# Minibinder variants against an archaeal CopG family ribbon-helix-helix protein

Target sequence: MEILTTRIPENLLKDIQQIEKDERSERAEVVRKLLDTAVQEWKMAKALKMVSEGRWTVRRAARFAGTTYHEILEKMTDRGVDSGPALRDLTSQIQADEGP

Starting binder sequence: GKRILRIFRRLARRLYREFEEAARELLREYAGDPDLPLYIEFARSKYFLELYQLGREAGRIARELGLGREAEEIYAEFVRKINEAFRRAVRAA

In silico complex, binder last:
């Protein structure tokens, strides 16, 4: 267990106090949960960027973000990463049934 | 009905064959390179992303037609085939 000390703006403290009240949780628990969530979101964003840039394998990205291979593929797809022609070919062959 | 499954299987098989060929080309071009297994893994990542996107859309359509299980089986089959080809290529590297 380590101690992290920082100053925060007054409006952030008010929001933290509102979370303490709404969730009936102590401040330390609220802060730890928020920091953990933010760090995990940062790790995911970096992992997706690195795979998209061709710098990491999906396996490395999943390990870095603490998640599964499948979730990396899912997140890349949700962000609109174009993987290649197979999906477009599926779409084209289905649309060909609509005719002129 | 089963036209969506036939199209999906054909496209998934094409991805698998393309990965096999890409792996063989890497084995030839980068023989002796200590990073060759990593290059093969990058290739697998590319084809898995494409297979995932293909399978998600084909699966969506198949489920509307009551063929969701069959589409899932096709996806799983080609994930297994690509992984088998990957292992063969890495052993040969």
């Amino acid at each position: 267990m380590e101690i992290l000390t920082t100053r925060i703006p007054e409006n952030l403290l008010k929001d933290i106090q509102q979370i303490e009240k709404d969730e009936r949780s102590e401040r330390a628990e609220v802060v730890r949960k928020l920091l953990d969530t933010a760090v995990q979101e940062w790790k995911m964003a970096k992992a997706l960027k690195m795979v998209s840039e061709g710098r990491w394998t999906v396996r490395r990205a999943a390990r870095f973000a603490g998640t599964t291979y499948h979730e990396i593929l899912e997140k890349m797809t949700d962000r609109g990463v174009d993987s290649g022609p197979a999906l477009r070919d599926l779409t084209s062959q289905i649309q060909a049934d609509e005719g002129p | 009905g089963k036209r969506i499954l036939r199209i999906f299987r054909r496209l998934a098989r094409r991805l698998y064959r393309e990965f096999e060929e890409a792996a063989r080309e890497l084995l030839r071009e980068y023989a002796g390179d200590p990073d060759l297994p990593l290059y093969i893994e990058f290739a697998r990542s590319k084809y898995f992303l494409e297979l995932y996107q293909l399978g998600r859309e084909a699966g969506r359509i198949a489920r509307e037609l009551g063929l969701g299980r069959e589409a899932e089986e096709i996806y799983a089959e080609f994930v297994r085939k690509i992984n088998e080809a990957f292992r063969r290529a890495v052993r040969a590297a």

All structures and binding changes described here are computational predictions, not experimental observations.

## Q53W

Put simply, Q53W is predicted to make the binder stick far less tightly. Binder Gln53 hydrogen-bonds to target Thr77, Ser83 and the Val81 backbone, whereas the tryptophan variant has no reliable bound structure. A bulky ring probably cannot reproduce this network of a slim amide. The starting sequence remains the working design, the reference for each variant until one improves on it.

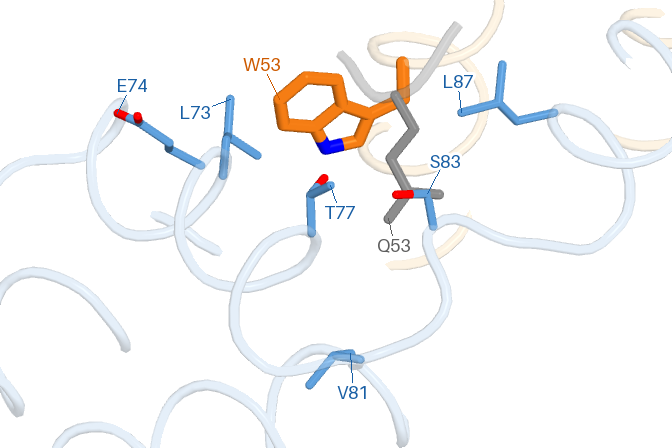
Q53W near target Thr77, Val81 and Ser83, with the old side chain gray, the new one orange and target residues blue. Dashes in these pictures mark polar contacts in a single prediction; a bond that most other predictions lack is treated as absent in the text.

## L49D

For L49D, predicted affinity is sharply down. Binder Leu49 rests against target Leu73, Met76 and Ser83, and with aspartate no dependable complex emerges. Burying a charge on this largely nonpolar patch is likely costly.

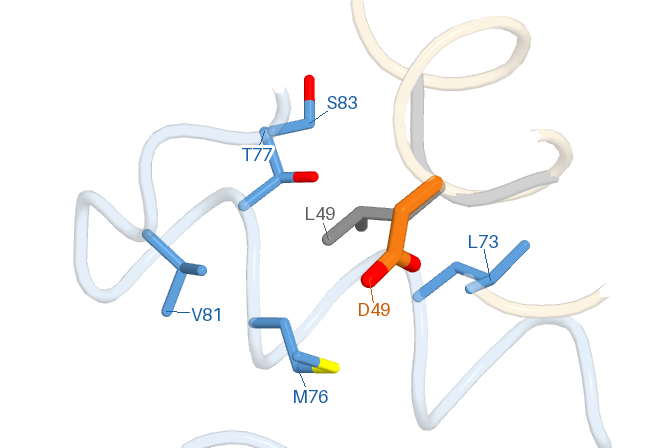
L49D, overlaid on the working design's pose, near target Leu73, Met76 and Ser83.

## E41L

Taken alone, E41L is expected to bind much less tightly than the working design. Binder Glu41 hydrogen-bonds to target Thr57 and lies against Arg59. Leucine offers neither hydrogen bonding nor a complementary charge, which may explain why the variant cannot be placed with confidence.

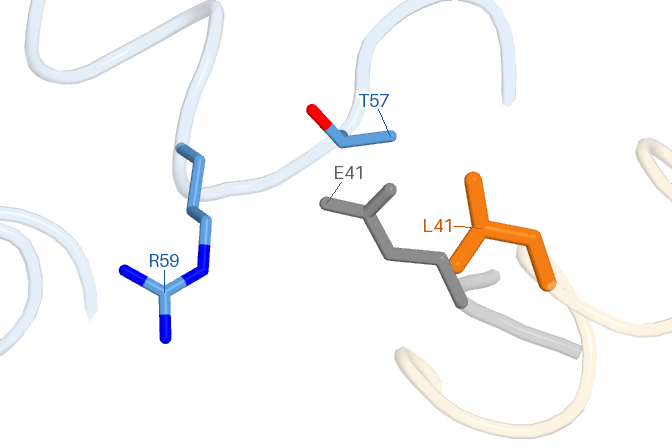
E41L beside target Thr57 and Arg59.

## E41Q and E50D

The binder is altered by E41Q and E50D, and its modelled grip loosens greatly. Glutamine removes the binder's charge beside target Arg59. Aspartate shortens binder Glu50, which touches target Ser83, Gly84 and Ala86 and hydrogen-bonds to the Ala86 backbone. The binding arrangement becomes uncertain, and either substitution could be responsible.

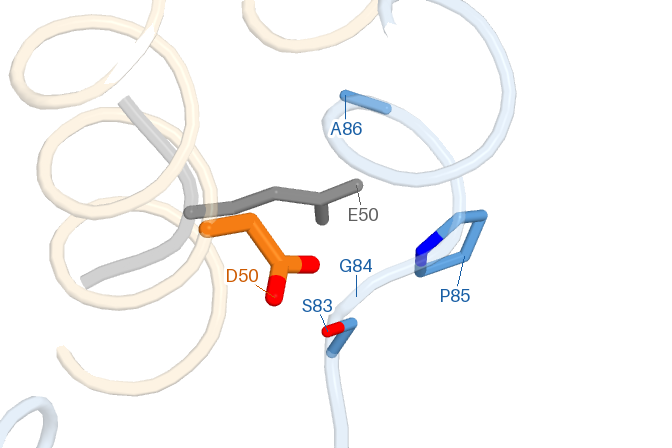
E50D beside target Ser83, Gly84, Pro85 and Ala86.

## F42W

F42W renders the binder less sticky in the prediction. Binder Phe42 lies across target Arg55, Trp56 and Thr57, while tryptophan instead contacts Gly54 and hydrogen-bonds to its backbone. The new bond apparently fails to repay the lost packing along this loop.

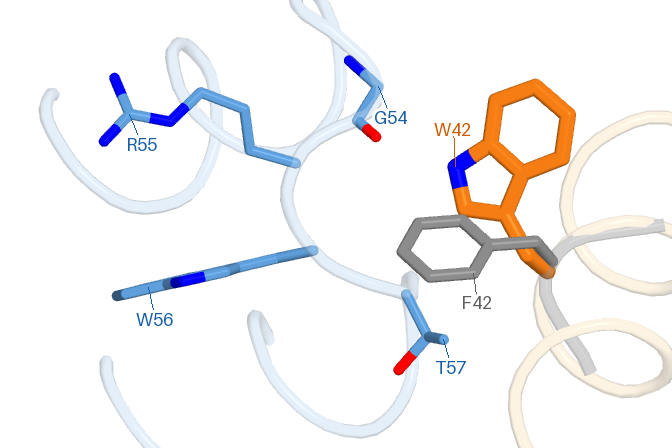
F42W beside target Gly54, Arg55, Trp56 and Thr57.

## I7Q

I7Q makes the binder hold the target far less tightly, as computed. Binder Ile7 nestles against target Leu90 and Gln93, but glutamine only grazes them. A branched, nonpolar side chain seems to fill this space better than a flexible amide.

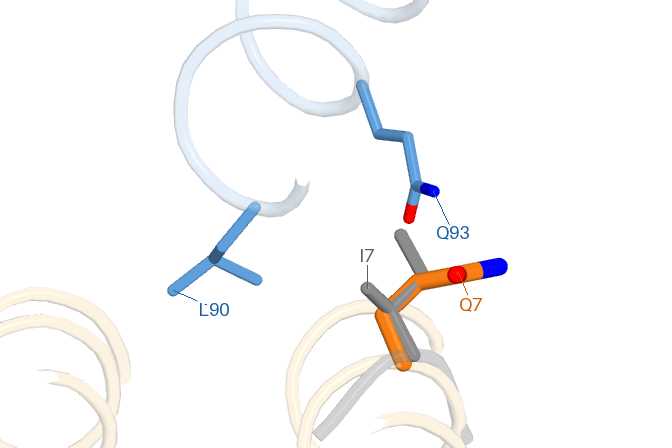
I7Q beside target Leu90 and Gln93.

## E41D and F86Y

With E41D and F86Y, predicted affinity is up. Binder Asp41 gives up the hydrogen bond to target Thr57 but still touches it, and forms a salt bridge with Arg59. Binder Tyr86 hydrogen-bonds to the same arginine, where phenylalanine had no lasting target contact. These gains plausibly outweigh a new like-charge approach of binder Arg44 to target Arg59, although neither substitution can be credited alone. Both enter the working design.

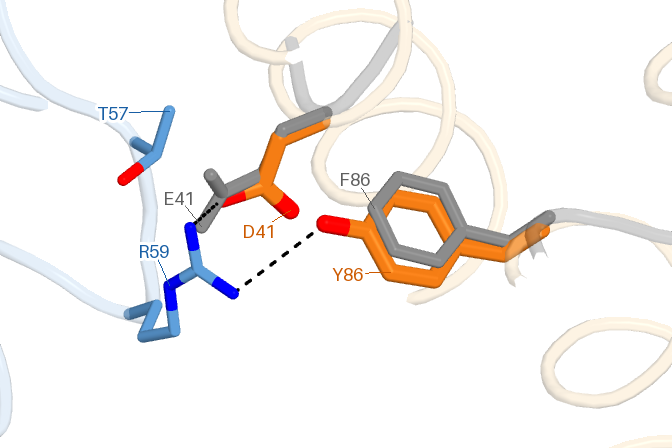
E41D and F86Y near target Thr57 and Arg59.

## R56M

On its own, R56M is expected to bind far less tightly than the updated working design. Methionine preserves binder Arg56's packing against target Thr77 but loses its salt bridge with Asp78, the likely main cost. Elsewhere, binder Asp41 gains a hydrogen bond to target Thr57, and binder Glu50 stops packing against target Ala86.

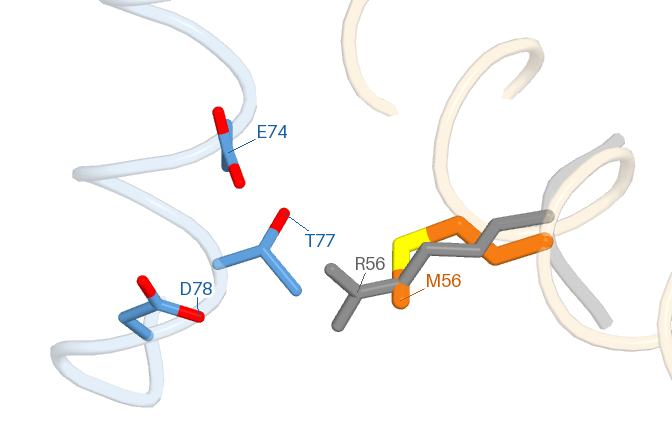
R56M near target Glu74, Thr77 and Asp78.

## R56T

The binder receives R56T, and its predicted grip is greatly loosened. The short threonine keeps no steady hold on target Thr77 or Asp78, and the shifts at binder Asp41 and Glu50 recur. Both replacements of binder Arg56 lack its positive charge, suggesting that the salt bridge matters.

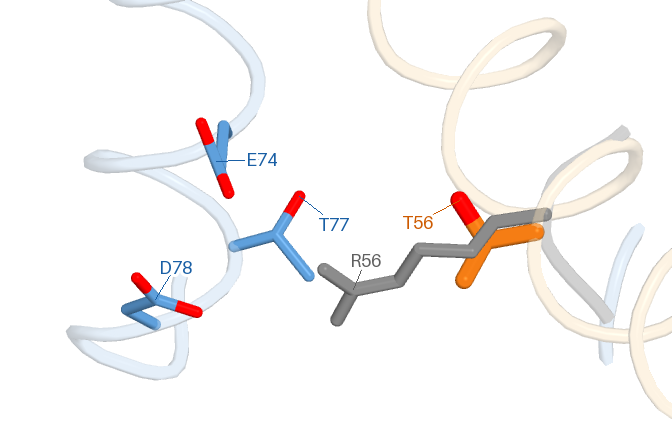
R56T near target Glu74, Thr77 and Asp78.

## R44N and L54Q

R44N and L54Q leave the binder much less sticky in the model. Binder Asn44 replaces the like-charge approach to target Arg59 with a hydrogen bond, and binder Asp41 and Gln53 gain contacts. However, binder Leu54's packing on target Ala86 and Leu90 gives way to glutamine's faint contact with Leu87 and Arg88. Binder Arg10, Leu11 and Arg14 also lose contacts with target Gln93 or Asp89. Losing the leucine may unsettle the binder's first helix, but the two substitutions are not separated.

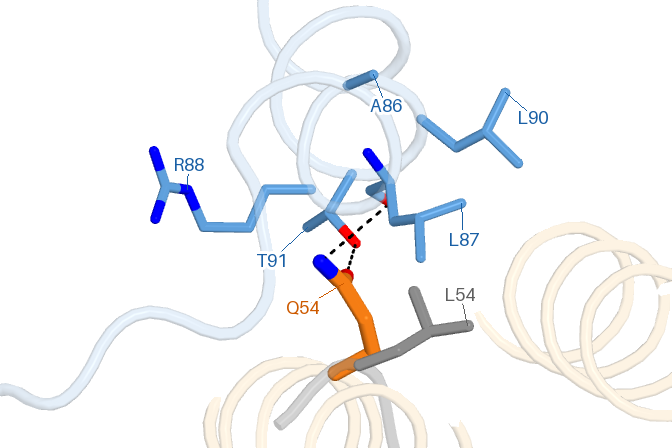
L54Q near target Ala86, Leu87, Arg88 and Leu90.

## Y52T

In short, Y52T is predicted to make the binder stick far less tightly. Binder Tyr52 spans target His70, Leu73, Glu74 and Thr77, and the threonine variant yields no trustworthy complex. Threonine is probably too small to cover this stretch of helix.

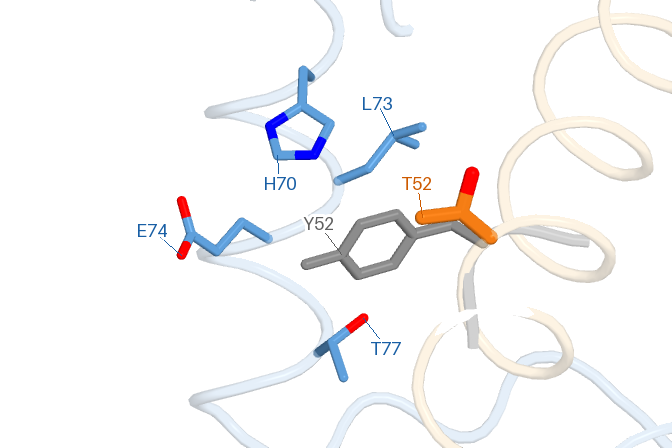
Y52T, overlaid on the working design's pose, near target His70, Leu73, Glu74 and Thr77.

## V79W

For V79W, computed affinity rises. Binder Val79, in the third helix, makes no persistent target contact, whereas tryptophan reaches target Tyr69, His70 and Leu73. Binder Tyr75 also comes to lie against target His70 and hydrogen-bond to it. The added surface appears to outweigh the packing that binder Glu50 and Leu54 lose on target Ala86. V79W joins the working design.

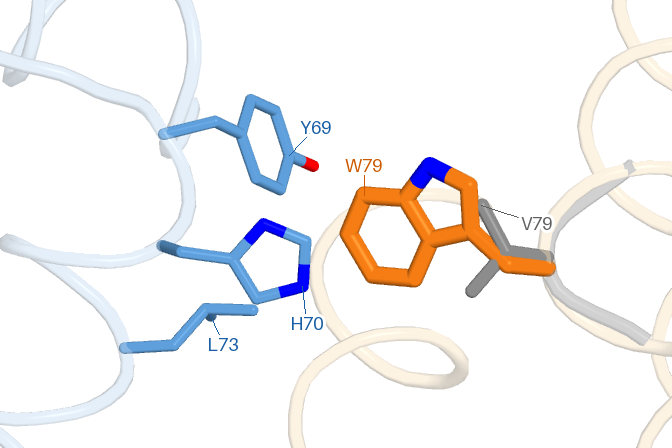
V79W beside target Tyr69, His70 and Leu73.

## I7H and L11V

The variant with I7H and L11V is expected to bind much less tightly than the new working design. There, binder Ile7 touches target Gln93, and binder Leu11 touches target Asp89 and Leu90. With a polar ring and a shorter side chain in their places, no convincing bound structure appears. Poorer packing is plausible, but each substitution's share is unknown.

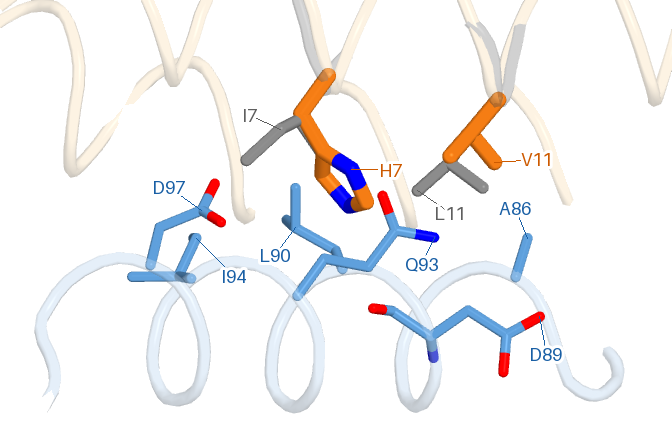
I7H and L11V, overlaid on the working design's pose, near target Asp89, Leu90 and Gln93.

## R10K

The binder is changed by R10K, and its predicted grip stays about the same. Binder Arg10 hydrogen-bonds to target Gln93, while lysine finds no stable partner, so this bond seems to contribute little. The working design keeps arginine.

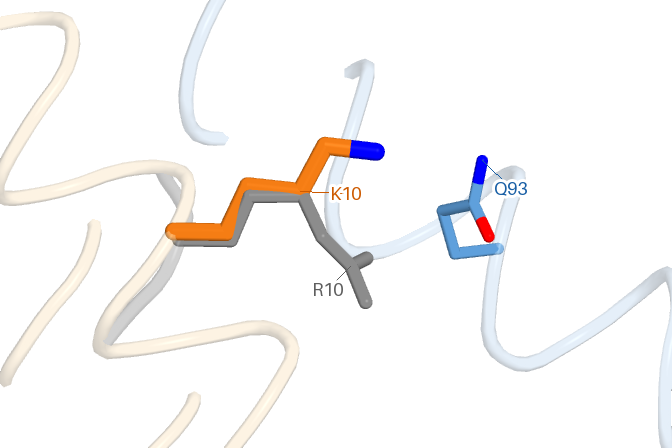
R10K near target Gln93.

## D41E and E50R

D41E and E50R render the binder less sticky, as modelled. Binder Glu41 keeps the salt bridge to target Arg59 and adds a hydrogen bond to Thr57, while binder Phe42 gains contact with target Gly54. Binder Arg50 still touches target Ser83 and bonds to its backbone, but loses glutamate's contact with Gly84 and hydrogen bond to the Ala86 backbone. These losses are the likelier cause, though neither substitution is tested alone.

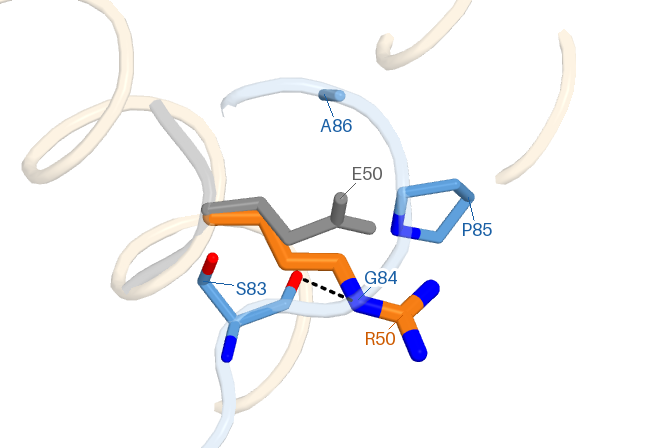
E50R beside target Ser83, Gly84, Pro85 and Ala86.

## L11K

Put simply, L11K is predicted to make the binder stick far less tightly. Binder Leu11 sits against target Asp89 and Leu90, and with lysine the binder's placement becomes unreliable. Although lysine could in principle pair with the aspartate, nonpolar packing appears more valuable here.

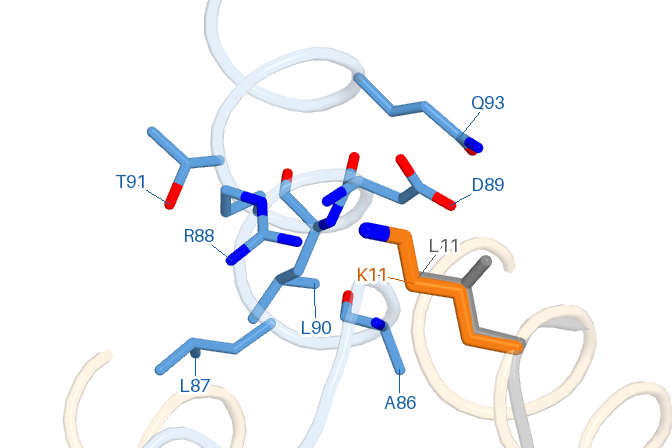
L11K, overlaid on the working design's pose, near target Asp89 and Leu90.

## The resulting design

The best design carries E41D, V79W and F86Y. It is predicted to bind far better than the starting sequence, with a confidently modelled interface. The hydrogen bond from binder Tyr86 to target Arg59 is not among its steady contacts.

Final binder sequence: GKRILRIFRRLARRLYREFEEAARELLREYAGDPDLPLYIDFARSKYFLELYQLGREAGRIARELGLGREAEEIYAEFWRKINEAYRRAVRAA

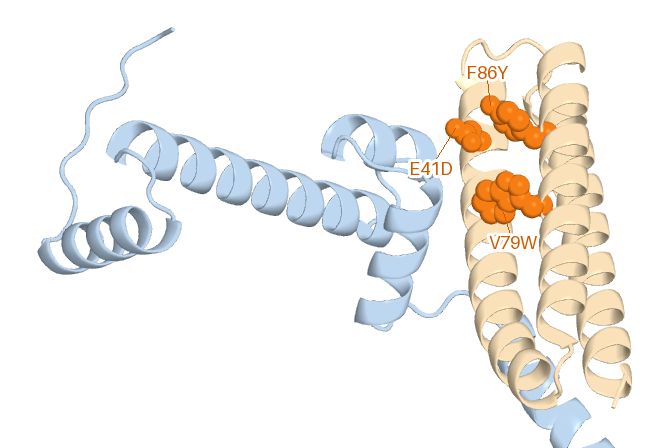
The whole final complex, with the target pale blue, the binder pale orange and side chains that differ from the start as orange spheres.

## What the predictions favor

The binder's second helix carries most of the interface. The predictions favor nonpolar Leu49 against target Leu73 and Met76, a broad ring at Tyr52 along target His70 to Thr77, and Phe42 on the target loop around Trp56. A large aromatic at binder position 79 extends this coverage to target Tyr69, His70 and Leu73. In the first helix, nonpolar Ile7 and Leu11 suit the target surface around Leu90 and Gln93. Binder Leu54 probably helps there too, although it is changed only in a pair.

Among polar positions, the predictions favor binder Gln53 for its hydrogen bonds, Arg56 opposite target Asp78, and an acidic residue at position 41 near target Arg59. Paired substitutions tentatively support Tyr86, and Glu50 against the target's Ala86 backbone. Binder position 10 tolerates lysine in place of arginine.

The changes to avoid are polar or charged side chains at the binder's nonpolar contacts, shrinking Tyr52, removing the charge at 41 or 56, and placing tryptophan at 42 or 53. Added bulk helps in these predictions where it reaches the target from a previously unengaged position.